Mutating a nanobody against a GNAT family N-acetyltransferase

The target was a GNAT family N-acetyltransferase from Ruoffia.

Target sequence: MLINLVDKDPDVIKAVADLWLTVNLEVHDFVDPAYWTSHYDDVLSAFHEANMVLYQEDNRLLGFVGMTGDYIAGIFIEKESRHRGIGSQLLTYLKSQHKSLTLSVYSRNSQAIQFYKRHGFQFIEECLDEETQEREWLMTWTTT

Starting nanobody, numbered sequentially along the chain: EVQLVESGGGLVQAGGSLRLSCVASGISKHPPRMAWYRQPPGNERDWVATIKGFIITYADSVKGRFTVSRDNAKNTLYLQMNSLEPEDTATYYCWDKRKNIWGQGTLVTVSS

Predicted structure:
Amino acid sequence: MLINLVDKDPDVIKAVADLWLTVNLEVHDFVDPAYWTSHYDDVLSAFHEANMVLYQEDNRLLGFVGMTGDYIAGIFIEKESRHRGIGSQLLTYLKSQHKSLTLSVYSRNSQAIQFYKRHGFQFIEECLDEETQEREWLMTWTTT
Amino acid sequence: EVQLVESGGGLVQAGGSLRLSCVASGISKHPPRMAWYRQPPGNERDWVATIKGFIITYADSVKGRFTVSRDNAKNTLYLQMNSLEPEDTATYYCWDKRKNIWGQGTLVTVSS
């Protein structure tokens, strides 16, 4: 079920940060693993201030989306729970709460790009992520 | 459309602290990639720190002394500067890389 995380329980924040790390290490394996691990503590700290929507079953975190305003900082789904429509449910919820959404996605993450295209996101431009030296797509969705 | 306004600069003694603010305004209030730069008197502009989503990266010269944070409710990016040295004297700018928009800058002077 979807949960707007209002109460920033430290155990929940840690579970979210652990999932963030696990998914990035797996899905973005073309980026040096040290990039993700070196940022874990800063990201953990930032999640105390972030707008997050969780997907949970039986008190188990299966996925989440992190937001800064209308910008999707990331959608992260546990590997064993993928292809169950969790990402679509998170996006559908966000679309009900926002007039527009923006995100950046690495161009080498073709599965994520196809997912966003199916959900009505359009390519705006490509830019270089200097810190990882990987190309990213800026994509946007706007309600009609 | 997007405007960036820095504030919080001033005169401080070596070893002191200052907190700079960068307030973003306009229709697009959620810049995903922001940076702090500084320009020492008579020198070129130097990179200080970058924030992208939840990831923050610092220049080696400020790592451990400077901290970036964000207040999404106020649409404000902060730079907390501790253990200031005379070499930190500069005009500090925030930058929206996506839109290539700079603030007007805020002067920080560190006296010995």
């Amino acid at each position: 079920m979807l949960i707007n995380l209002v109460d920033k329980d430290p155990d929940v924040i840690k579970a979210v940060a652990d999932l963030w790390l696990t998914v990035n290490l797996e899905v973005h394996d073309f980026v040096d693993p040290a990039y993700w691990t070196s940022h874990y503590d800063d990201v953990l700290s930032a999640f105390h201030e972030a707008n997050m929507v969780l997907y949970q079953e039986d008190n188990r975190l299966l996925g989440f989306v992190g937001m800064t305003g209308d910008y999707i900082a990331g959608i992260f789904i546990e590997k064993e729970s993928r292809h169950r429509g969790i990402g679509s449910q998170l996006l559908t919820y966000l679309k009900s709460q926002h007039k527009s959404l923006t995100l950046s996605v690495y161009s080498r993450n073709s599965q994520a790009i196809q997912f966003y295209k199916r959900h009505g996101f359009q390519f705006i431009e490509e830019c270089l992520d200097e810190e990882t030296q990987e190309r990213e797509w800026l994509m946007t969705w706007t309600t009609t | 459309e997007v405007q960036l306004v820095e504030s919080g600069g001033g005169l401080v003694q070596a070893g002191g602290s200052l907190r700079l603010s960068c307030v973003a305004s306009g229709i697009s209030k959620h810049p995903p990639r922001m940076a702090w730069y500084r320009q020492p008197p008579g020198n070129e502009r130097d990179w200080v720190a970058t924030i992208k989503g939840f990831i923050i990266t610092y220049a080696d010269s400020v790592k451990g002394r400077f901290t970036v944070s964000r207040d999404n409710a106020k649409n404000t990016l902060y730079l907390q500067m501790n253990s200031l040295e005379p070499e930190d004297t500069a005009t500090y700018y925030c930058w929206d890389k996506r839109k290539n928009i700079w603030g007007q800058g805020t002067l920080v002077t560190v006296s010995s």

All structures and outcomes here were computed predictions, with nothing measured in a laboratory.

The first round combined the binder mutations T50L in CDR2 and R98F in CDR3. T50 had only grazed target E131, while R98 lay against target L138. The pair left the nanobody a stronger predicted binder and became the baseline. L50 merely brushed target E130 and E131, F98 kept the L138 contact, and binder K52 gained a hydrogen bond to target Y106. A phenyl ring plausibly suited the leucine better than a charged arginine had, although this round could not separate the two mutations.

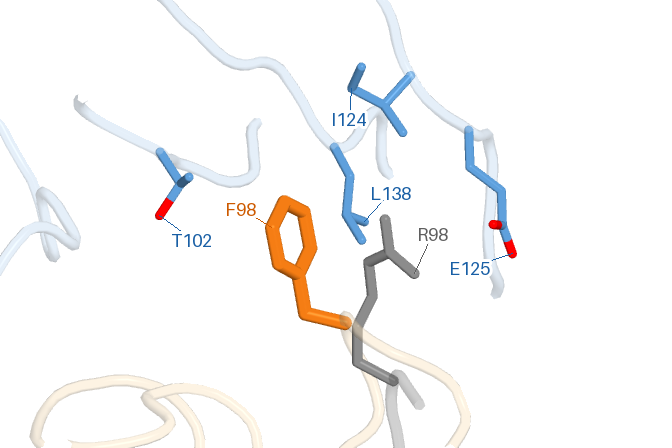
R98F is shown with target T102, I124, E125 and L138, the old side chain in gray, the new one in orange and target residues in blue. Throughout, dashed lines are the polar contacts of just the one model drawn; the text follows the consensus of the predictions, so the two can differ.

Round two paired P32W in CDR1 with T57R in CDR2. P32 had rested on target Y71, and T57 had hydrogen-bonded to target H39 and E131. Together they worsened predicted binding, and neither was kept. W32 still met Y71, and R57 formed a salt bridge with E131, but the threonine's hydrogen bonds were gone. Either side chain may have been too bulky, and a new salt bridge was evidently no guarantee of improvement.

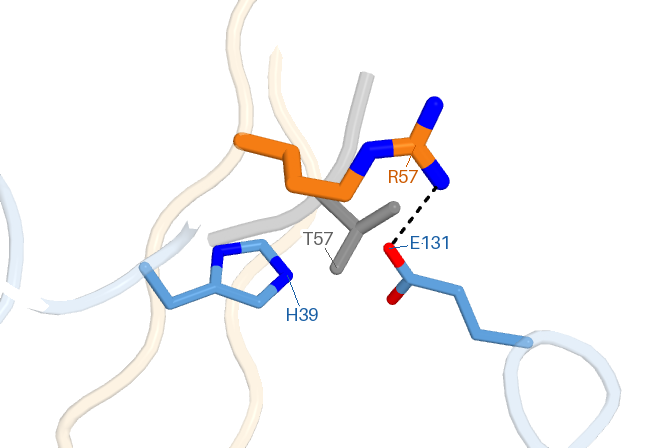
T57R is shown with target H39 and E131.

Round three tried P32D with G53L, replacing the proline on target Y71 and a CDR2 glycine that scarcely reached target Y71 and A73. As a result, much predicted affinity was lost, and the baseline stood. The complex could not be modelled with confidence, so there were no new contacts to read. Proline restricts a backbone and glycine frees it, so either replacement could have disturbed a loop.

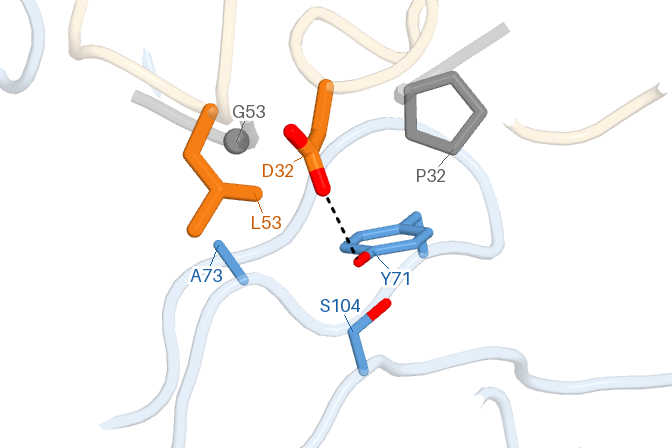
P32D and G53L are shown with target Y71, A73 and S104.

In round four, F54L and I55D changed neighbouring CDR2 residues. F54 had packed against target A46, F47, A50, G66 and A73, and I55 against target W20, Y35 and H39. All told, the variant was predicted to bind far more weakly and was dropped. No reliable binding geometry emerged. Aspartate was the likelier culprit, since burying a charge among aromatic rings is costly, but it was not tested alone.

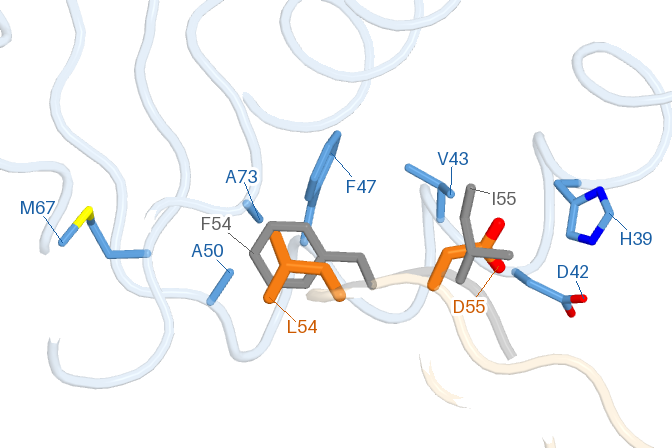
F54L and I55D are shown with target residues including H39, V43, F47 and A50.

Round five made K99R, at a CDR3 lysine with no consistent target contact. The mutation was expected to leave affinity about intact and was not adopted. Arginine found no lasting partner either, so exchanging one positive side chain for another probably changed little that the target could sense.

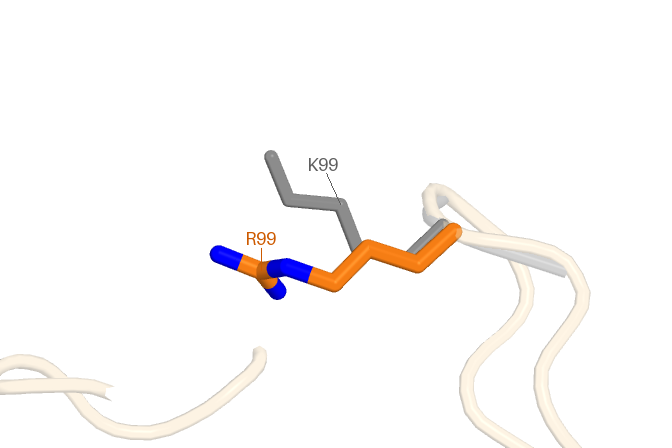
K99R is shown with no target residue near enough to draw.

Round six combined K52R with G53I. K52 had formed salt bridges with target D129 and E136 and a hydrogen bond to target Y106, while G53 sat just within reach of target Y71 and A73. These mutations left a weaker predicted binder and were discarded. The model gave no dependable arrangement of the complex. Arginine preserved the charge but changed its shape and reach, and isoleucine constrained the adjacent backbone, so either could have been responsible.

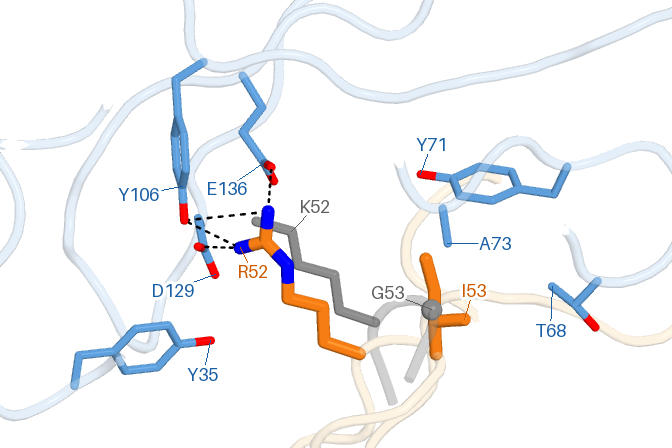
K52R and G53I are shown with target residues including Y71, Y106, D129 and E136.

Round seven brought T57L and F98Y, where T57 had hydrogen-bonded to target H39 and E131 and F98 had leaned on target L138. This pairing worsened modelled binding, so the baseline stayed. Y98 added a hydrogen bond to target S104, but L57 could only pack against its neighbours. Binder K52 also lost its salt bridge to target E136, and binder K97 lost its own to target E130. Those polar losses may have outweighed the gain.

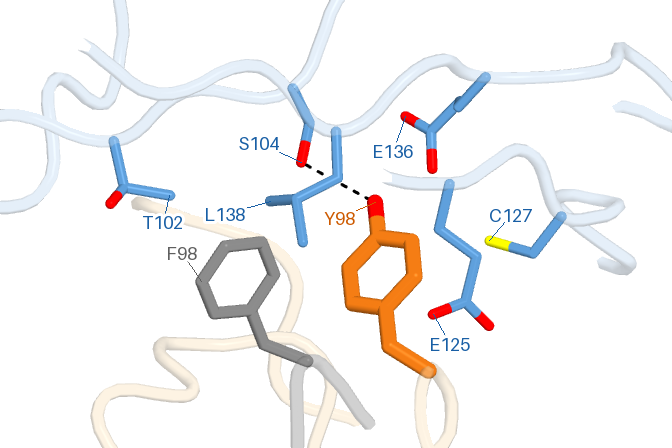
F98Y is shown with target residues including S104, C127 and L138.

Round eight tested I55M, at the isoleucine lying against the target's helical W20, Y35 and H39. Predicted affinity was neither clearly gained nor lost, and isoleucine was retained. Methionine kept those contacts and reached target W36, while binder K97 lost its salt bridge to target E130. A flexible, nonpolar chain seemed able to adapt to this aromatic patch without improving on the fit.

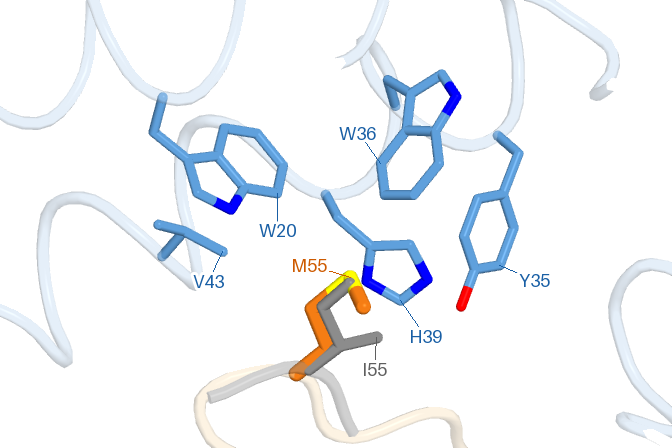
I55M is shown with target W20, Y35, W36, H39 and V43.

Round nine joined G53F to T57S. The glycine had hardly touched target Y71 and A73, and the threonine had hydrogen-bonded to target H39 and E131. Overall, this variant bound more strongly in the prediction and became the baseline. F53 packed along the target strand at Y71, I72 and A73, while S57 preserved the hydrogen bonds. Filling that space with a flat ring was an appealing explanation, though serine may have contributed. Position 53 clearly did not require glycine.

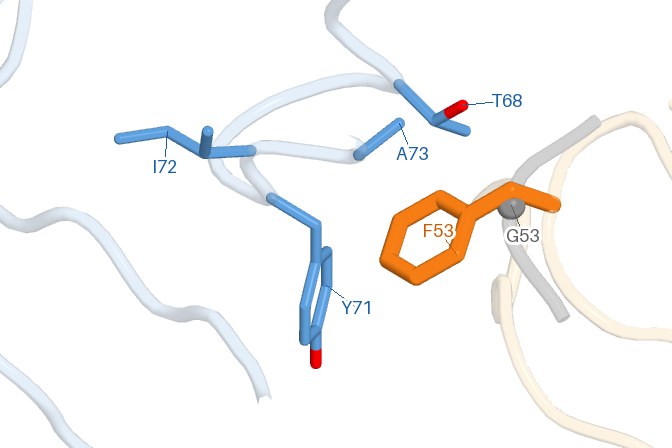
G53F is shown with target T68, Y71, I72 and A73.

Round ten introduced R33Y in CDR1. In the baseline, R33 had salt-bridged to target D129 and E136 and hydrogen-bonded to target S104. The mutation was expected to raise affinity and was carried forward. Y33 hydrogen-bonded to E136, and the binder's framework residues Y37 and W47 came against target E130 and E131, respectively, although binder K52 and S57 lost hydrogen bonds to target Y106 and H39. With K52 already pairing with the same acids, arginine's charge may have been dispensable, and tyrosine perhaps let the framework settle closer.

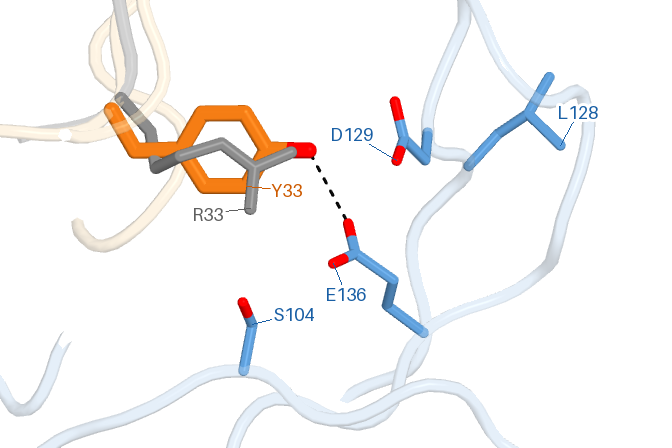
R33Y is shown with target S104, L128, D129 and E136.

Round eleven made F53Y, adding a hydroxyl to the ring that lay on target T68, Y71, I72 and A73. This left a much weaker predicted binder and was rejected. Y53 held only I72 and A73. Binder Y33 switched its hydrogen bond from target E136 to D129, and binder F98 lost target T102 and L103. The site probably had no comfortable place for the hydroxyl, whose effect then spread across the interface.

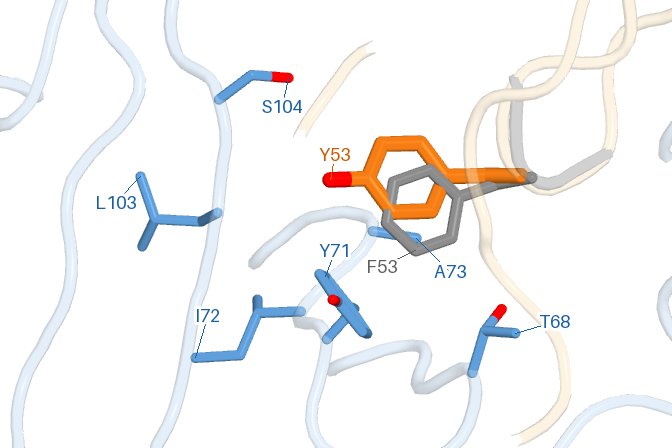
F53Y is shown with target residues including T68, Y71, I72 and A73.

Round twelve tried I55L, at the isoleucine then touching target Y35 and H39. The swap sharply worsened predicted binding and was not kept. Leucine retained both contacts and added target W20, but binder Y33 again traded target E136 for D129, and binder F98 lost target L103. The local contacts did not explain so large a drop. Since unbranched methionine had been tolerated in an earlier baseline, leucine's branching may have nudged the binder out of position.

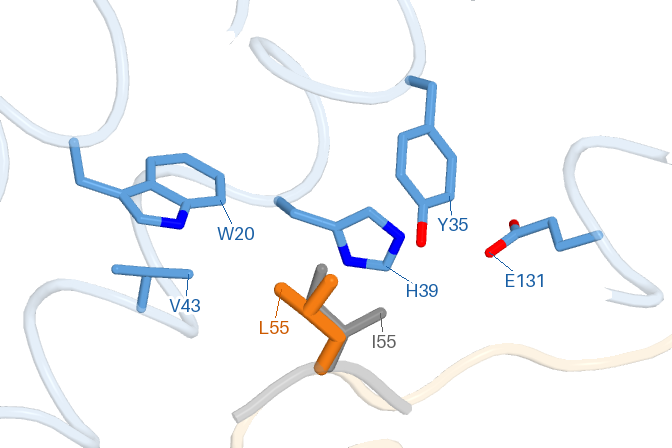
I55L is shown with target W20, Y35, H39, V43 and E131.

Round thirteen made L50T, restoring the starting residue where leucine had been skimming target D129, E130 and E131. Predicted affinity was gained as a result, and this became the baseline. T50 made no steady target contact, so the benefit may have come from withdrawing a greasy group from an acidic loop. That also suggested R98F had driven the first round's gain, although the surrounding binder had since changed.

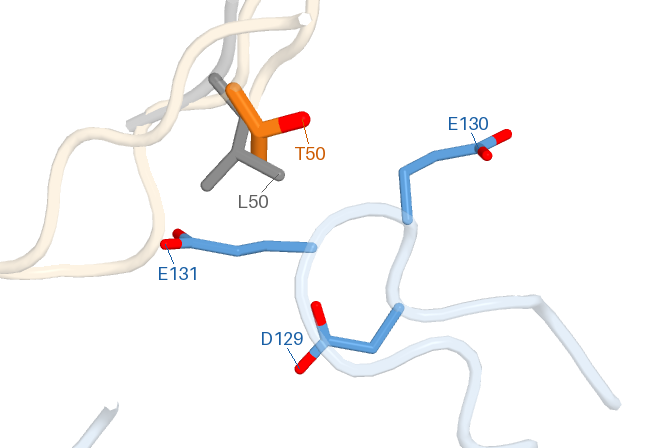
L50T is shown with target D129, E130 and E131.

Round fourteen tested F54S, removing a ring that had rested on target A46, F47 and A50. On balance, the variant was predicted to bind about as well, and the baseline kept phenylalanine. Serine only grazed target D42, V43 and A46, while binder I55 picked up V43. The ring's packing apparently mattered less than its appearance suggested, at least with F53 beside it.

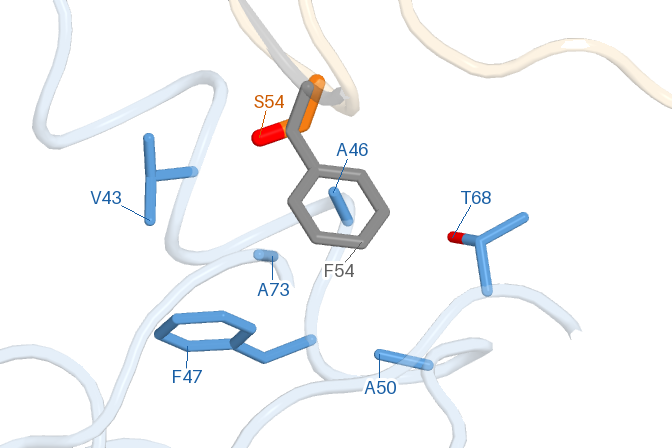
F54S is shown with target residues including V43, A46, F47 and A50.

Round fifteen made P32K, at the proline packed against target T68 and Y71. It was expected to lower affinity greatly and was discarded. Lysine touched the same residues, while binder Y33 gained target L138 and binder F98 lost target S104. These modest shifts hardly accounted for the drop. Every variant lacking P32 had fared worse, consistent with proline holding CDR1 in a useful shape.

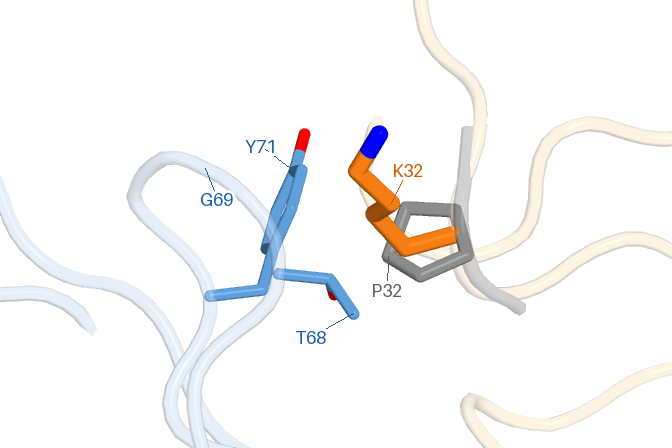
P32K is shown with target T68, G69 and Y71.

Round sixteen tried K97I in CDR3, where lysine had packed on target C127 and hydrogen-bonded to the backbone of target L128. It left a roughly equal predicted binder and was not adopted. Isoleucine gave up the hydrogen bond but packed against target C127 and L138. The added nonpolar contact may have offset the loss, and a positive charge appeared unnecessary here.

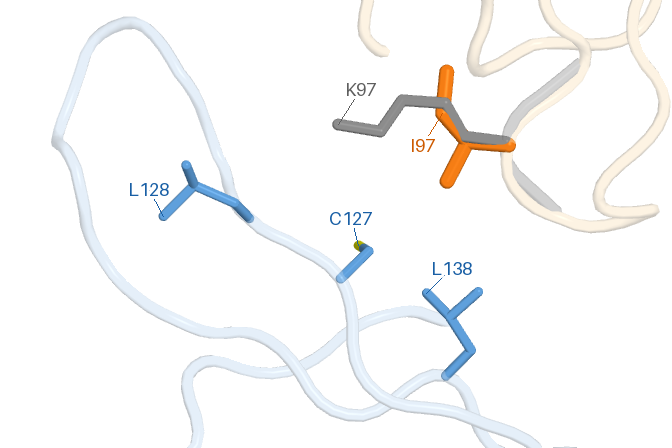
K97I is shown with target C127, L128 and L138.

Round seventeen made K52V, replacing the lysine that bridged target D129 and E136. The change worsened computed binding severely, so lysine stayed. Valine had no stable target contact, and binder Y33 lost its hold on E136. Binder K97 formed a salt bridge to E136 instead, without rescuing the design. K52 therefore seemed to supply a precisely placed charge, which would also fit the earlier setback involving arginine.

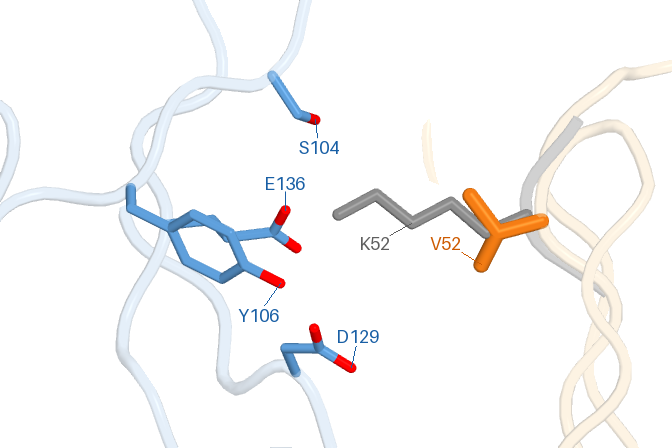
K52V is shown with target S104, Y106, D129 and E136.

Round eighteen tested S57Y, where serine had packed against and hydrogen-bonded to target E131. In the end, the variant was predicted to bind more weakly and was set aside. Tyrosine still touched E131 but directed its hydrogen bond to target D129. Together with the arginine and leucine variants, this suggested a preference for a small hydroxyl-bearing residue able to bond with E131.

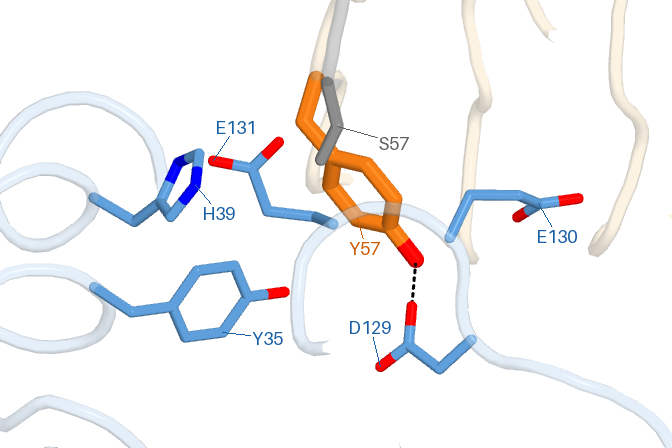
S57Y is shown with target Y35, H39, D129, E130 and E131.

The best design was the baseline from round thirteen, carrying R33Y, G53F, T57S and R98F. It had a confidently modelled interface and far better predicted binding than the starting nanobody.

Final sequence: EVQLVESGGGLVQAGGSLRLSCVASGISKHPPYMAWYRQPPGNERDWVATIKFFIISYADSVKGRFTVSRDNAKNTLYLQMNSLEPEDTATYYCWDKFKNIWGQGTLVTVSS

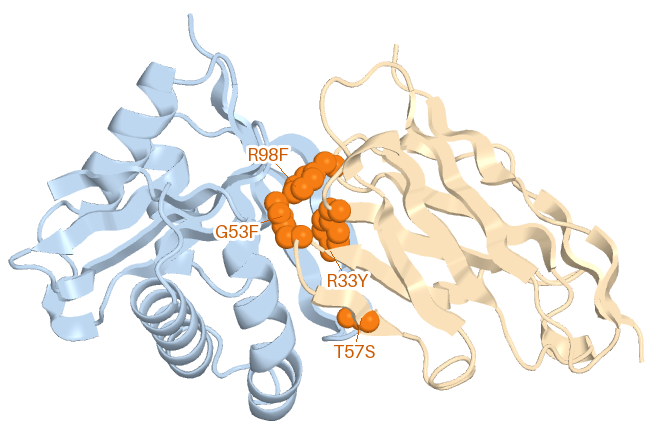
The whole final complex is shown with the target in pale blue, the binder in pale orange and side chains that differ from the start as orange spheres.

Against the target's acidic residues, the predictions favored lysine at binder position 52 for D129 and E136, tyrosine at 33 for E136, and a small hydroxyl side chain at 57 for E131. Binder framework residues Y37 and W47 also met target E130, though neither was varied. On the target's strands, the favored design placed proline at 32 against T68 and Y71, phenylalanine at 53 along Y71 to A73, and phenylalanine at 98 against Y71, T102 to S104 and L138. Beside target Y35 and H39, position 55 suited isoleucine, with methionine tolerated. Binder positions 54, 97 and 99 were more forgiving.

The predictions argued against replacing binder P32, removing the charge at 52, adding a hydroxyl to the ring at 53, enlarging 57, or placing leucine at 50 or 55. Aspartate at 55 was also suspect, though tested only in a pair. Overall, they favored well-fitted nonpolar side chains and accurately placed polar groups over simply adding contacts or charge.